The target is a thioesterase from Pseudomonadota, possibly a single domain of the protein.

Target sequence: MNDTLTYRGAVYPWHCDHMGHMNVMWYVGKFDEATWQLFSLLGLAPSRLRAEGAGMAAVEQRIEYRRELHAGDVLSIHSRVLELKDKSIEFRHEMRNDETGEIAAVTTLVGVHLDTLARRARAFPADIRERIDAWRAAEARE

The site centres on a strand running from target A57 to Y65, flanked by a helix carrying V28, a loop around K87, and the stretch from V112 to A121. The binder is a 63-residue minibinder.

Starting sequence: QSEEEDKEILKAYEKLRKKRTEDDYDDIFDNNLVQVFIKDFSGRVFLFEFSLDFYFYFYFFLR

The two are predicted to dock like this:
């Protein structure tokens, strides 16, 4: 079972409240960075999306905050694709404290592929679909 | 009491999620389609529903 590394970083004091706990806005921000790293690996890089008049927008998000992170902690996010449909993709991020190995937060999202001019959903291009399908097959193989 | 409320919020989330189809995304900016479900550090759950235009602004203010 091999989730993909999509973010690695550290918690700095300016990420934290006066009690030393990372603010939830930074959990969300780091998950967002991981999302774009994942999309880039899947062929949905921002430059391609812009060139094709396309975008990606989250229409569902589940976030579970499990453990606080503190200044000085190091963390990573690993991601996987859960489901690919015609116009949407479901994916998951797990944020882990890399020193303790414990999961600090998890999120599952549904992203929709958009025609930004028409302001409606658009099917993924065939090459992107094939790339994502190959990705999912590789994750299933171990 | 709050555990029963959390359970009902989870049920509502799952029900809304199951009703959704990709046809709903053809009007993505015209409908309140964005669902955000949060389980906080204490295990309390919250469900929010927004239009995509509003969700973008809401998410900005939460950050």
């Amino acid at each position: 079972m091999n989730d993909t590394l999509t973010y690695r970083g550290a918690v700095y004091p300016w990420h934290c409240d006066h009690m030393g706990h990372m603010n939830v806005m930074w959990y969300v921000g780091k998950f967002d960075e991981a999302t774009w790293q994942l999309f880039s690996l899947l062929g949905l890089a921002p430059s391609r999306l812009r060139a094709e008049g396309a975008g990606m927008a989250a229409v569902e998000q589940r976030i579970e905050y499990r453990r606080e992170l503190h200044a000085g902690d190091v963390l990573s996010i690993h991601s996987r694709v859960l489901e690919l449909k015609d116009k949407s993709i479901e994916f998951r991020h797990e944020m882990r404290n890399d020193e303790t190995g414990e999961i600090a937060a998890v999120t599952t999202l549904v992203g929709v592929h958009l025609d930004t001019l028409a302001r409606r959903a658009r099917a993924f291009p065939a090459d992107i679909r094939e790339r994502i399908d190959a990705w999912r097959a590789a994750e299933a193989r171990e | 009491q709050s555990e029963e409320e959390d359970k009902e919020i989870l049920k509502a989330y799952e029900k809304l999620r199951k009703k959704r189809t990709e046809d709903d995304y053809d009007d993505i900016f015209d409908n309140n389609l964005v669902q955000v479900f949060i389980k906080d550090f204490s295990g309390r759950v919250f469900l929010f529903e927004f239009s995509l235009d509003f969700y973008f602004y809401f998410y900005f203010f939460l950050r």

All structures and binding outcomes here are computed, not measured. Each trial alters the parent, the best design so far. Residues belong to the binder unless marked as the target's.

## Trial 1

What does Y25F+F29W+D40E do? Y25 rests on target V59, S88 and V112, F29 meets target R119, and D40 grazes target Y65.

Result: Predicted binding is essentially unchanged, so the parent stays. F25 keeps its packing but loses a backbone hydrogen bond to target A121, while W29 adds target L114 and R120. These may offset each other.

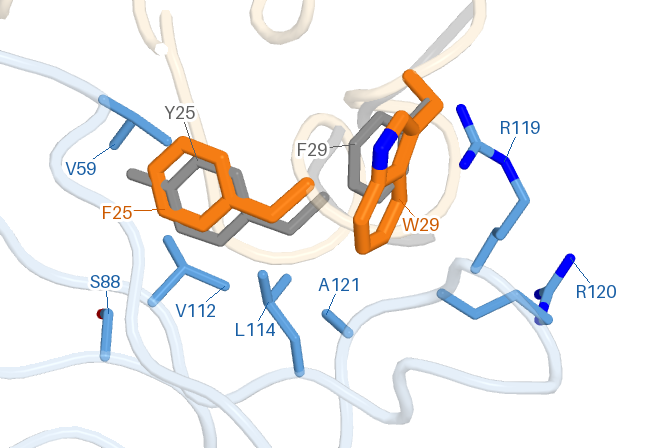
Y25F+F29W near target V59, V112, L114 and R119, with old side chains gray, new ones orange and target residues blue. Only one of the repeated predictions is pictured each time, with dashes for its possible hydrogen bonds; some don't hold up in repeat predictions, and the text doesn't count them.

## Trial 2

How does R17H+E22D+D40V fare? R17 forms salt bridges with target E60 and E90, E22 hydrogen-bonds to the target's D86–S88 backbone, and D40 is peripheral.

Result: Predicted binding is far weaker, with no reliable placement of the binder. Histidine is mostly uncharged and aspartate is shorter than glutamate, so either polar anchor may have failed.

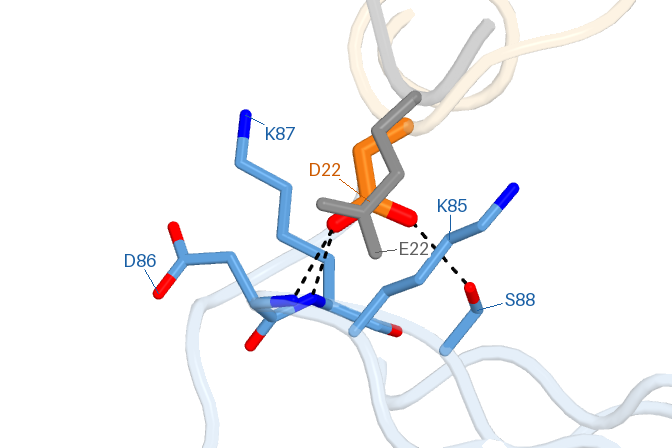
E22D beside target K85, D86, K87 and S88.

## Trial 3

What about I28D+F37L+F60Y? I28 lies against target V59, V112 and L114, F37 pairs with the target strand and touches its R62, and F60 has no lasting contact.

Result: The variant outperforms in silico and becomes the parent. D28 leaves the hydrophobic patch and F29 settles onto it, L37 preserves the pairing, and Y60 reaches target M25. No single substitution can be credited.

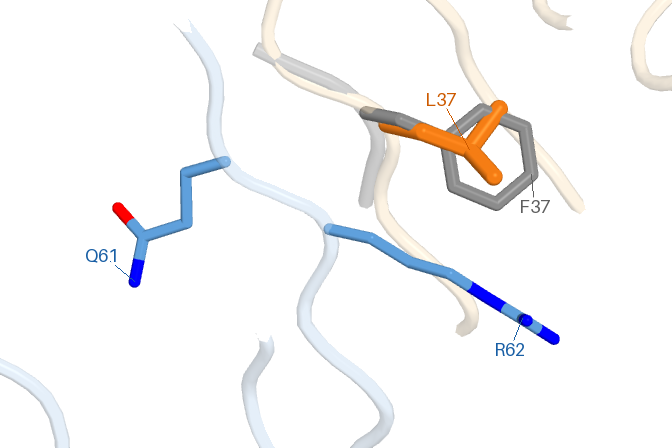
F37L beside target Q61 and R62.

## Trial 4

Does L33V matter? L33 only brushes target V59.

Result: Predicted binding holds level, and the parent stays. Valine also just brushes V59, suggesting little depends on this side chain's length.

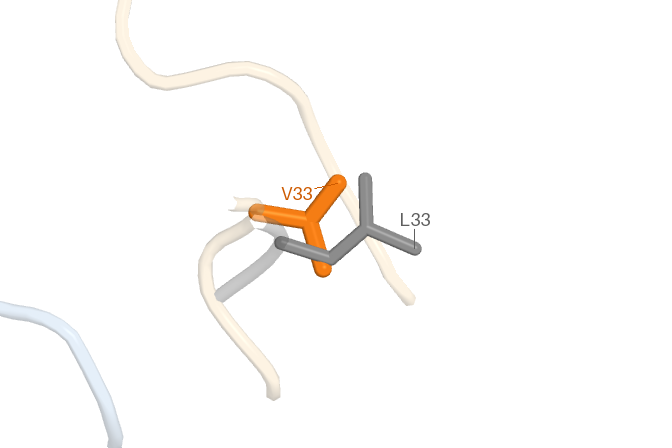
L33V, with no target residue close enough to draw.

## Trial 5

What follows from R20A+D27Q+V34A? R20 forms a salt bridge with target E60, D27 skims target R120, and V34 sits on target V59.

Result: The set is expected to hurt badly. The binder shifts, A20 loses hold of the target, and Y59 loses its hydrogen bond to target Q61. The missing charge and smaller side chain at 34 may both contribute.

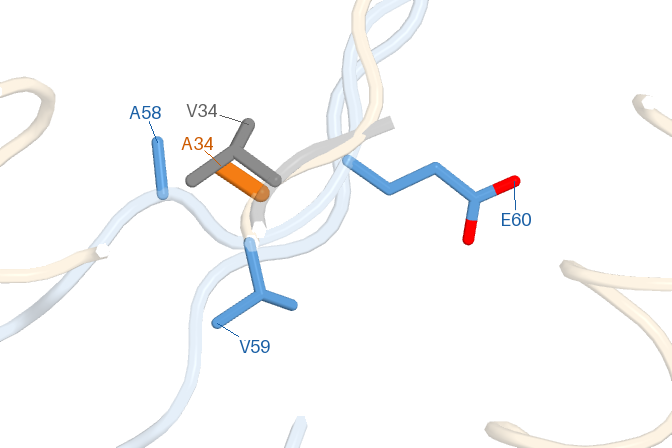
V34A beside target A58, V59 and E60.

## Trial 6

How does Q35L compare? Q35 makes backbone hydrogen bonds with target V59 and Q61.

Result: Predicted binding is stronger, and Q35L is carried forward. The pairing persists, R20 regains a hydrogen bond to the backbone of target V59, and Y13 leaves target E60. Leucine adds no contact itself, so it may act by steadying the binder's strand.

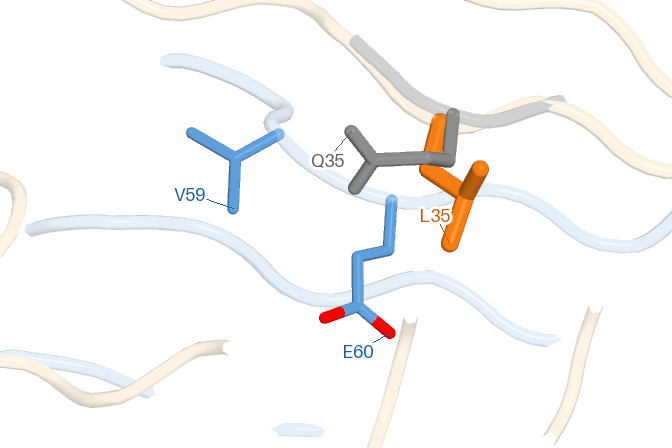
Q35L beside target V59 and E60.

## Trial 7

What does F29Y do? F29 now covers target A57, V59, V112 and L114, with a backbone hydrogen bond to target R119.

Result: It underperforms in silico. Y29 keeps L114 and packs against R119 but leaves the other three. Its hydroxyl probably suits the hydrophobic spot this parent uses poorly.

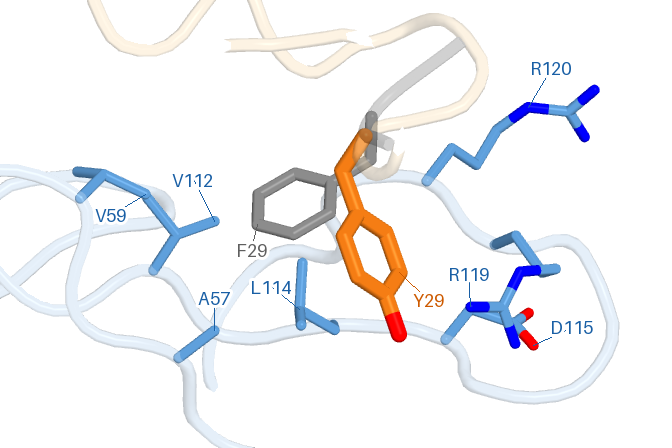
F29Y among target A57, V59, V112, L114 and R119.

## Trial 8

Does the extra methylene of D30E matter? D30 forms a salt bridge with target R119.

Result: The substitution is expected to hurt. E30 hardly reaches R119 despite keeping the charge, although that alone may not explain the decline.

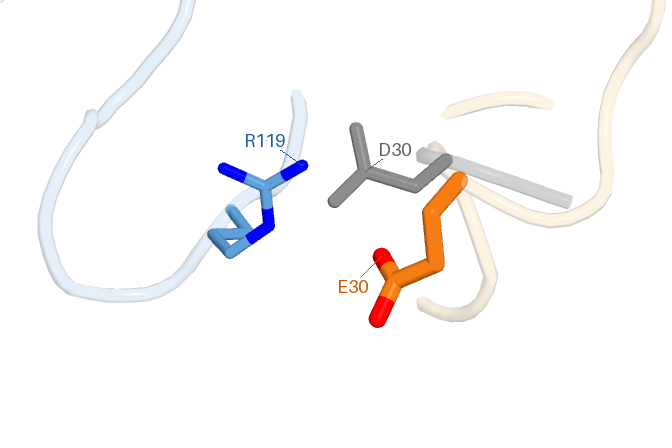
D30E beside target R119.

## Trial 9

What does Y13W change? Y13 leans on target R62.

Result: Predicted binding is about the same, and the parent stays. The larger ring also reaches target E60, but R20 loses its salt bridge there, perhaps an even trade.

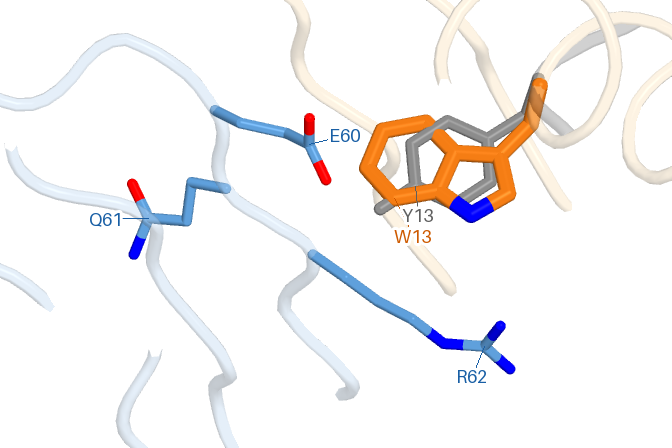
Y13W beside target E60, Q61 and R62.

## Trial 10

How does D30E+E49K+R63Q fare? D30 pairs with target R119, E49 has no stable contact, and R63 touches target M25.

Result: Predicted binding is weaker. Q63 only skims target N23 and V24, and K49 stays clear. E30 keeps the salt bridge this time, so that bridge alone cannot account for both D30E outcomes.

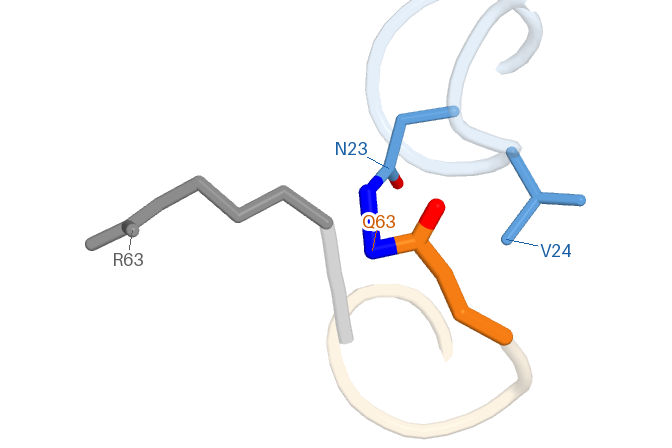
R63Q near target N23 and V24, with the old binder laid onto the new pose.

## Trial 11

What comes of E14I+R17I+L37F? E14 grazes target R62, R17 bridges target E60 and E90, and L37 pairs with the target strand.

Result: The variant underperforms by a wide margin in silico. I14 makes no lasting contact, and F37 keeps the pairing. I17 touches E60 but cannot form salt bridges, plausibly the main cost.

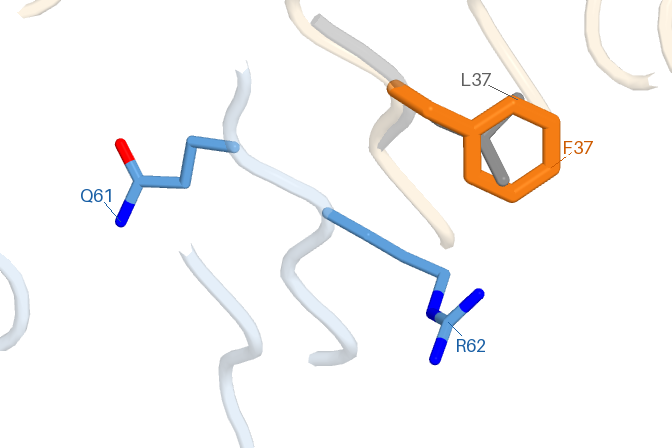
L37F beside target Q61 and R62.

## Trial 12

What about D30E+N32Y+Y59M? D30 pairs with target R119, N32 has no regular partner, and Y59 touches target V28 and hydrogen-bonds to target Q61.

Result: Predicted binding is stronger, making this the parent. Y32 packs against target L114 and hydrogen-bonds to the backbone of target A121, while M59 keeps only V28. D28 takes over the R119 salt bridge, and F29 leaves target A57 and V59. Y32 may drive the gain, but it is never tested alone.

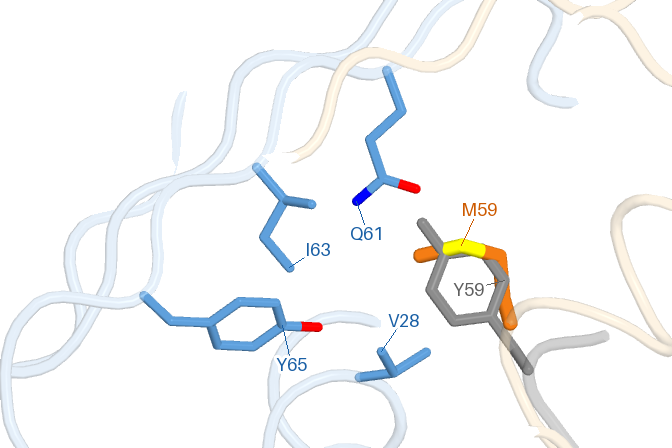
Y59M among target V28, Q61, I63 and Y65.

## Trial 13

What does L10D+E22M+K39G do? L10 brushes target R62, E22 grips the target's D86–S88 loop, and K39 pairs with target I63 and Y65.

Result: These substitutions are expected to hurt severely, and no dependable binding arrangement emerges. Methionine cannot replace a carboxylate's hydrogen bonds, glycine may loosen the strand, and aspartate may unsettle the first helix.

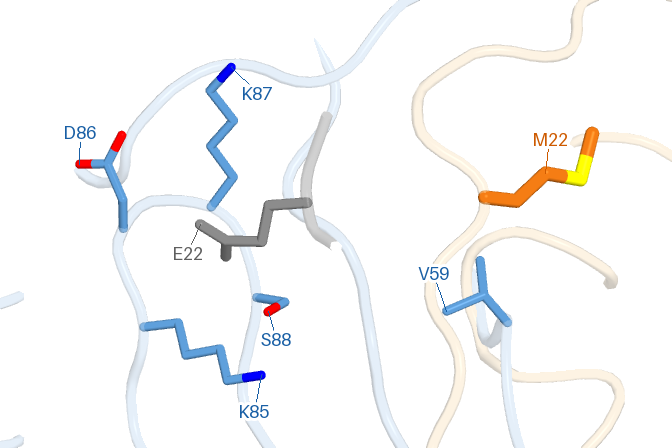
E22M near target K85–S88, with the variant laid onto the earlier design's pose.

## Trial 14

How does F29L compare? F29 now touches target L114 and R119, with a backbone hydrogen bond to the latter.

Result: Predicted binding is comparable, so F29 stays. L29 gives up L114 but keeps both R119 contacts. With Y32 covering L114, this ring may be dispensable.

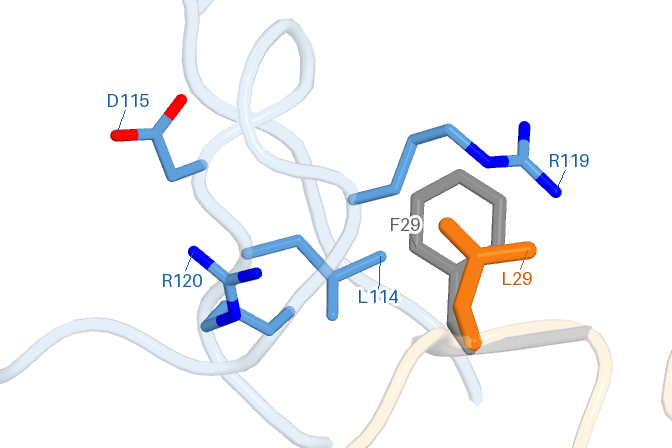
F29L beside target L114, R119 and R120.

## Trial 15

And F29W? The same phenylalanine, against target L114 and R119, gives way to a larger ring.

Result: The variant ties in silico, and the parent stays. W29 keeps those contacts and adds target T116, suggesting spare room with little reward for filling it.

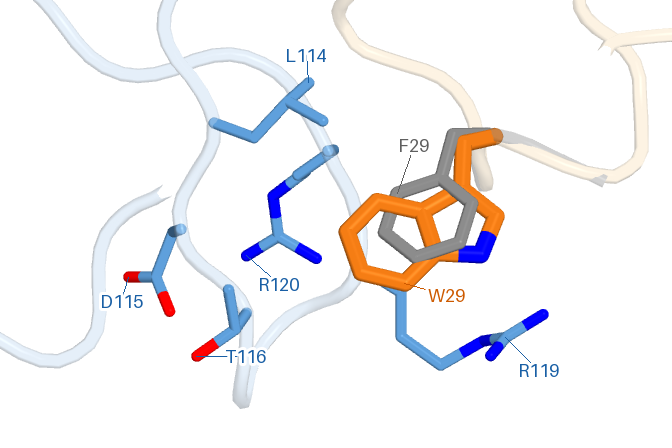
F29W beside target L114, T116 and R119.

## Trial 16

What follows from Y13W+D27G+F29Y? Y13 meets target R62, D27 skims target R119 and R120, and F29 rests on target L114 and R119.

Result: The set is expected to make little difference, and the parent stays. W13 adds target E60, G27 remains marginal, and Y29 keeps phenylalanine's contacts. Tyrosine may be tolerated now because position 29 has already left target A57 and V59.

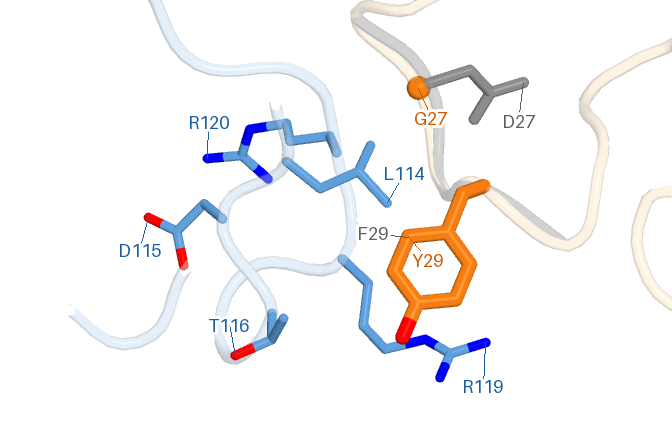
F29Y+D27G near target L114, R119 and R120.

## Trial 17

How does E22Y+D28Q+V36I fare? E22 hydrogen-bonds to the target's D86–S88 loop, D28 forms a salt bridge with target R119, and V36 grazes target Q61.

Result: Predicted binding is much weaker. Y22 moves onto target V59, V110 and V112, Q28 loses the bridge, and I36 stays marginal. Hydrophobic packing apparently fails to repay the lost polar contacts.

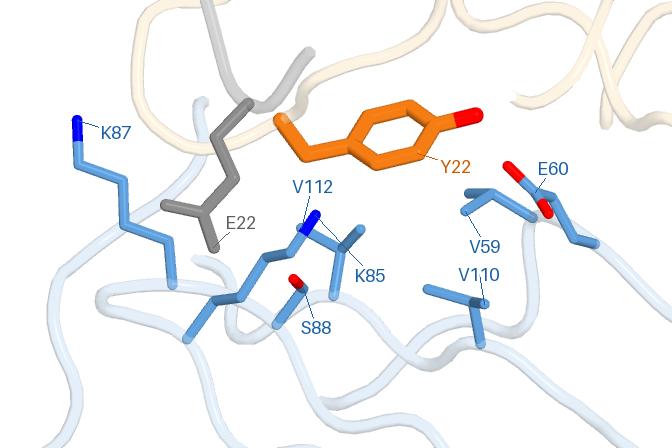
E22Y among target V59, K87, S88, V110 and V112.

## Trial 18

What does D28V+F29Y+F41R do? D28 and F29 engage target R119, while F41 nestles against target Y27 and Y65–E68.

Result: The variant underperforms heavily in silico. R41 gains a salt bridge with target E68 but leaves Y27. V28 loses its bridge, Y29 loses its backbone hydrogen bond, and R20 releases target E60. Any of these losses could contribute.

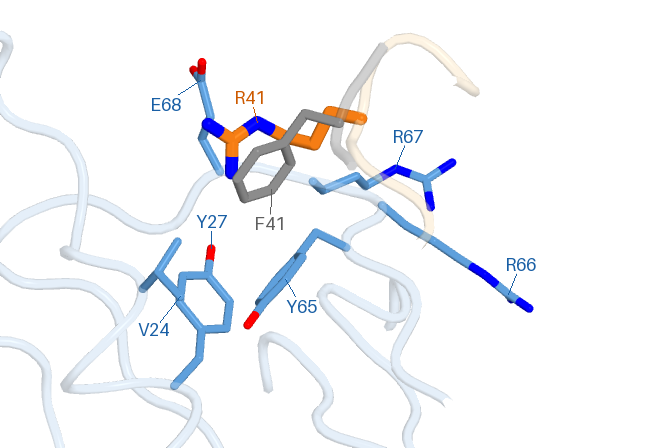
F41R among target Y27, Y65, R66, R67 and E68.

## What the target wants

The best design comes from trial 12 and carries I28D+D30E+N32Y+Q35L+F37L+Y59M+F60Y. Its predicted binding is far stronger than the starting design's, with a confidently modelled interface.

Final sequence: QSEEEDKEILKAYEKLRKKRTEDDYDDDFENYLVLVLIKDFSGRVFLFEFSLDFYFYFMYFLR

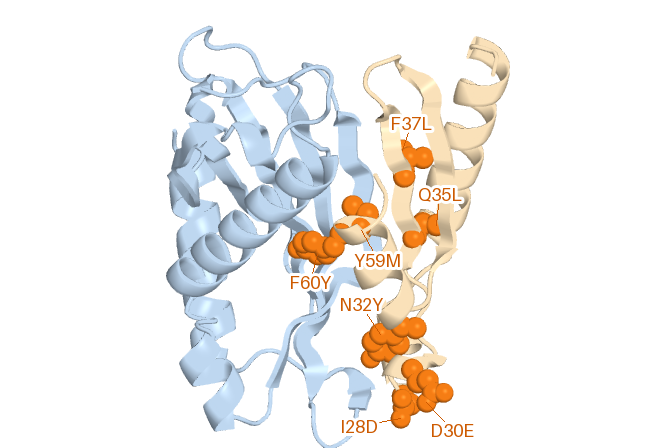
The final complex, with the target pale blue, the binder pale orange and side chains that differ from the start as orange spheres.

The predictions favor a binder strand that pairs, through positions 35, 37 and 39, with target V59–Y65. Leucine at 35 has the clearest support, being the only improvement made alone.

Around that strand, they favor arginines at 17 and 20 facing target E60, glutamate at 22 for the target's D86–S88 backbone, and an acid near target R119. Hydrophobic cover comes from Y25 and V34 on target V59, Y32 on target L114, F41 beside target Y27 and Y65, and M59 and Y60 on target V28. Position 29 accepts several bulky side chains once it leaves the hydrophobic patch, while extra bulk at 13 brings no predicted gain.

The predictions argue against replacing R17, R20, E22 or F41. Every such variant fares far worse, though each also carries other substitutions that may share the blame.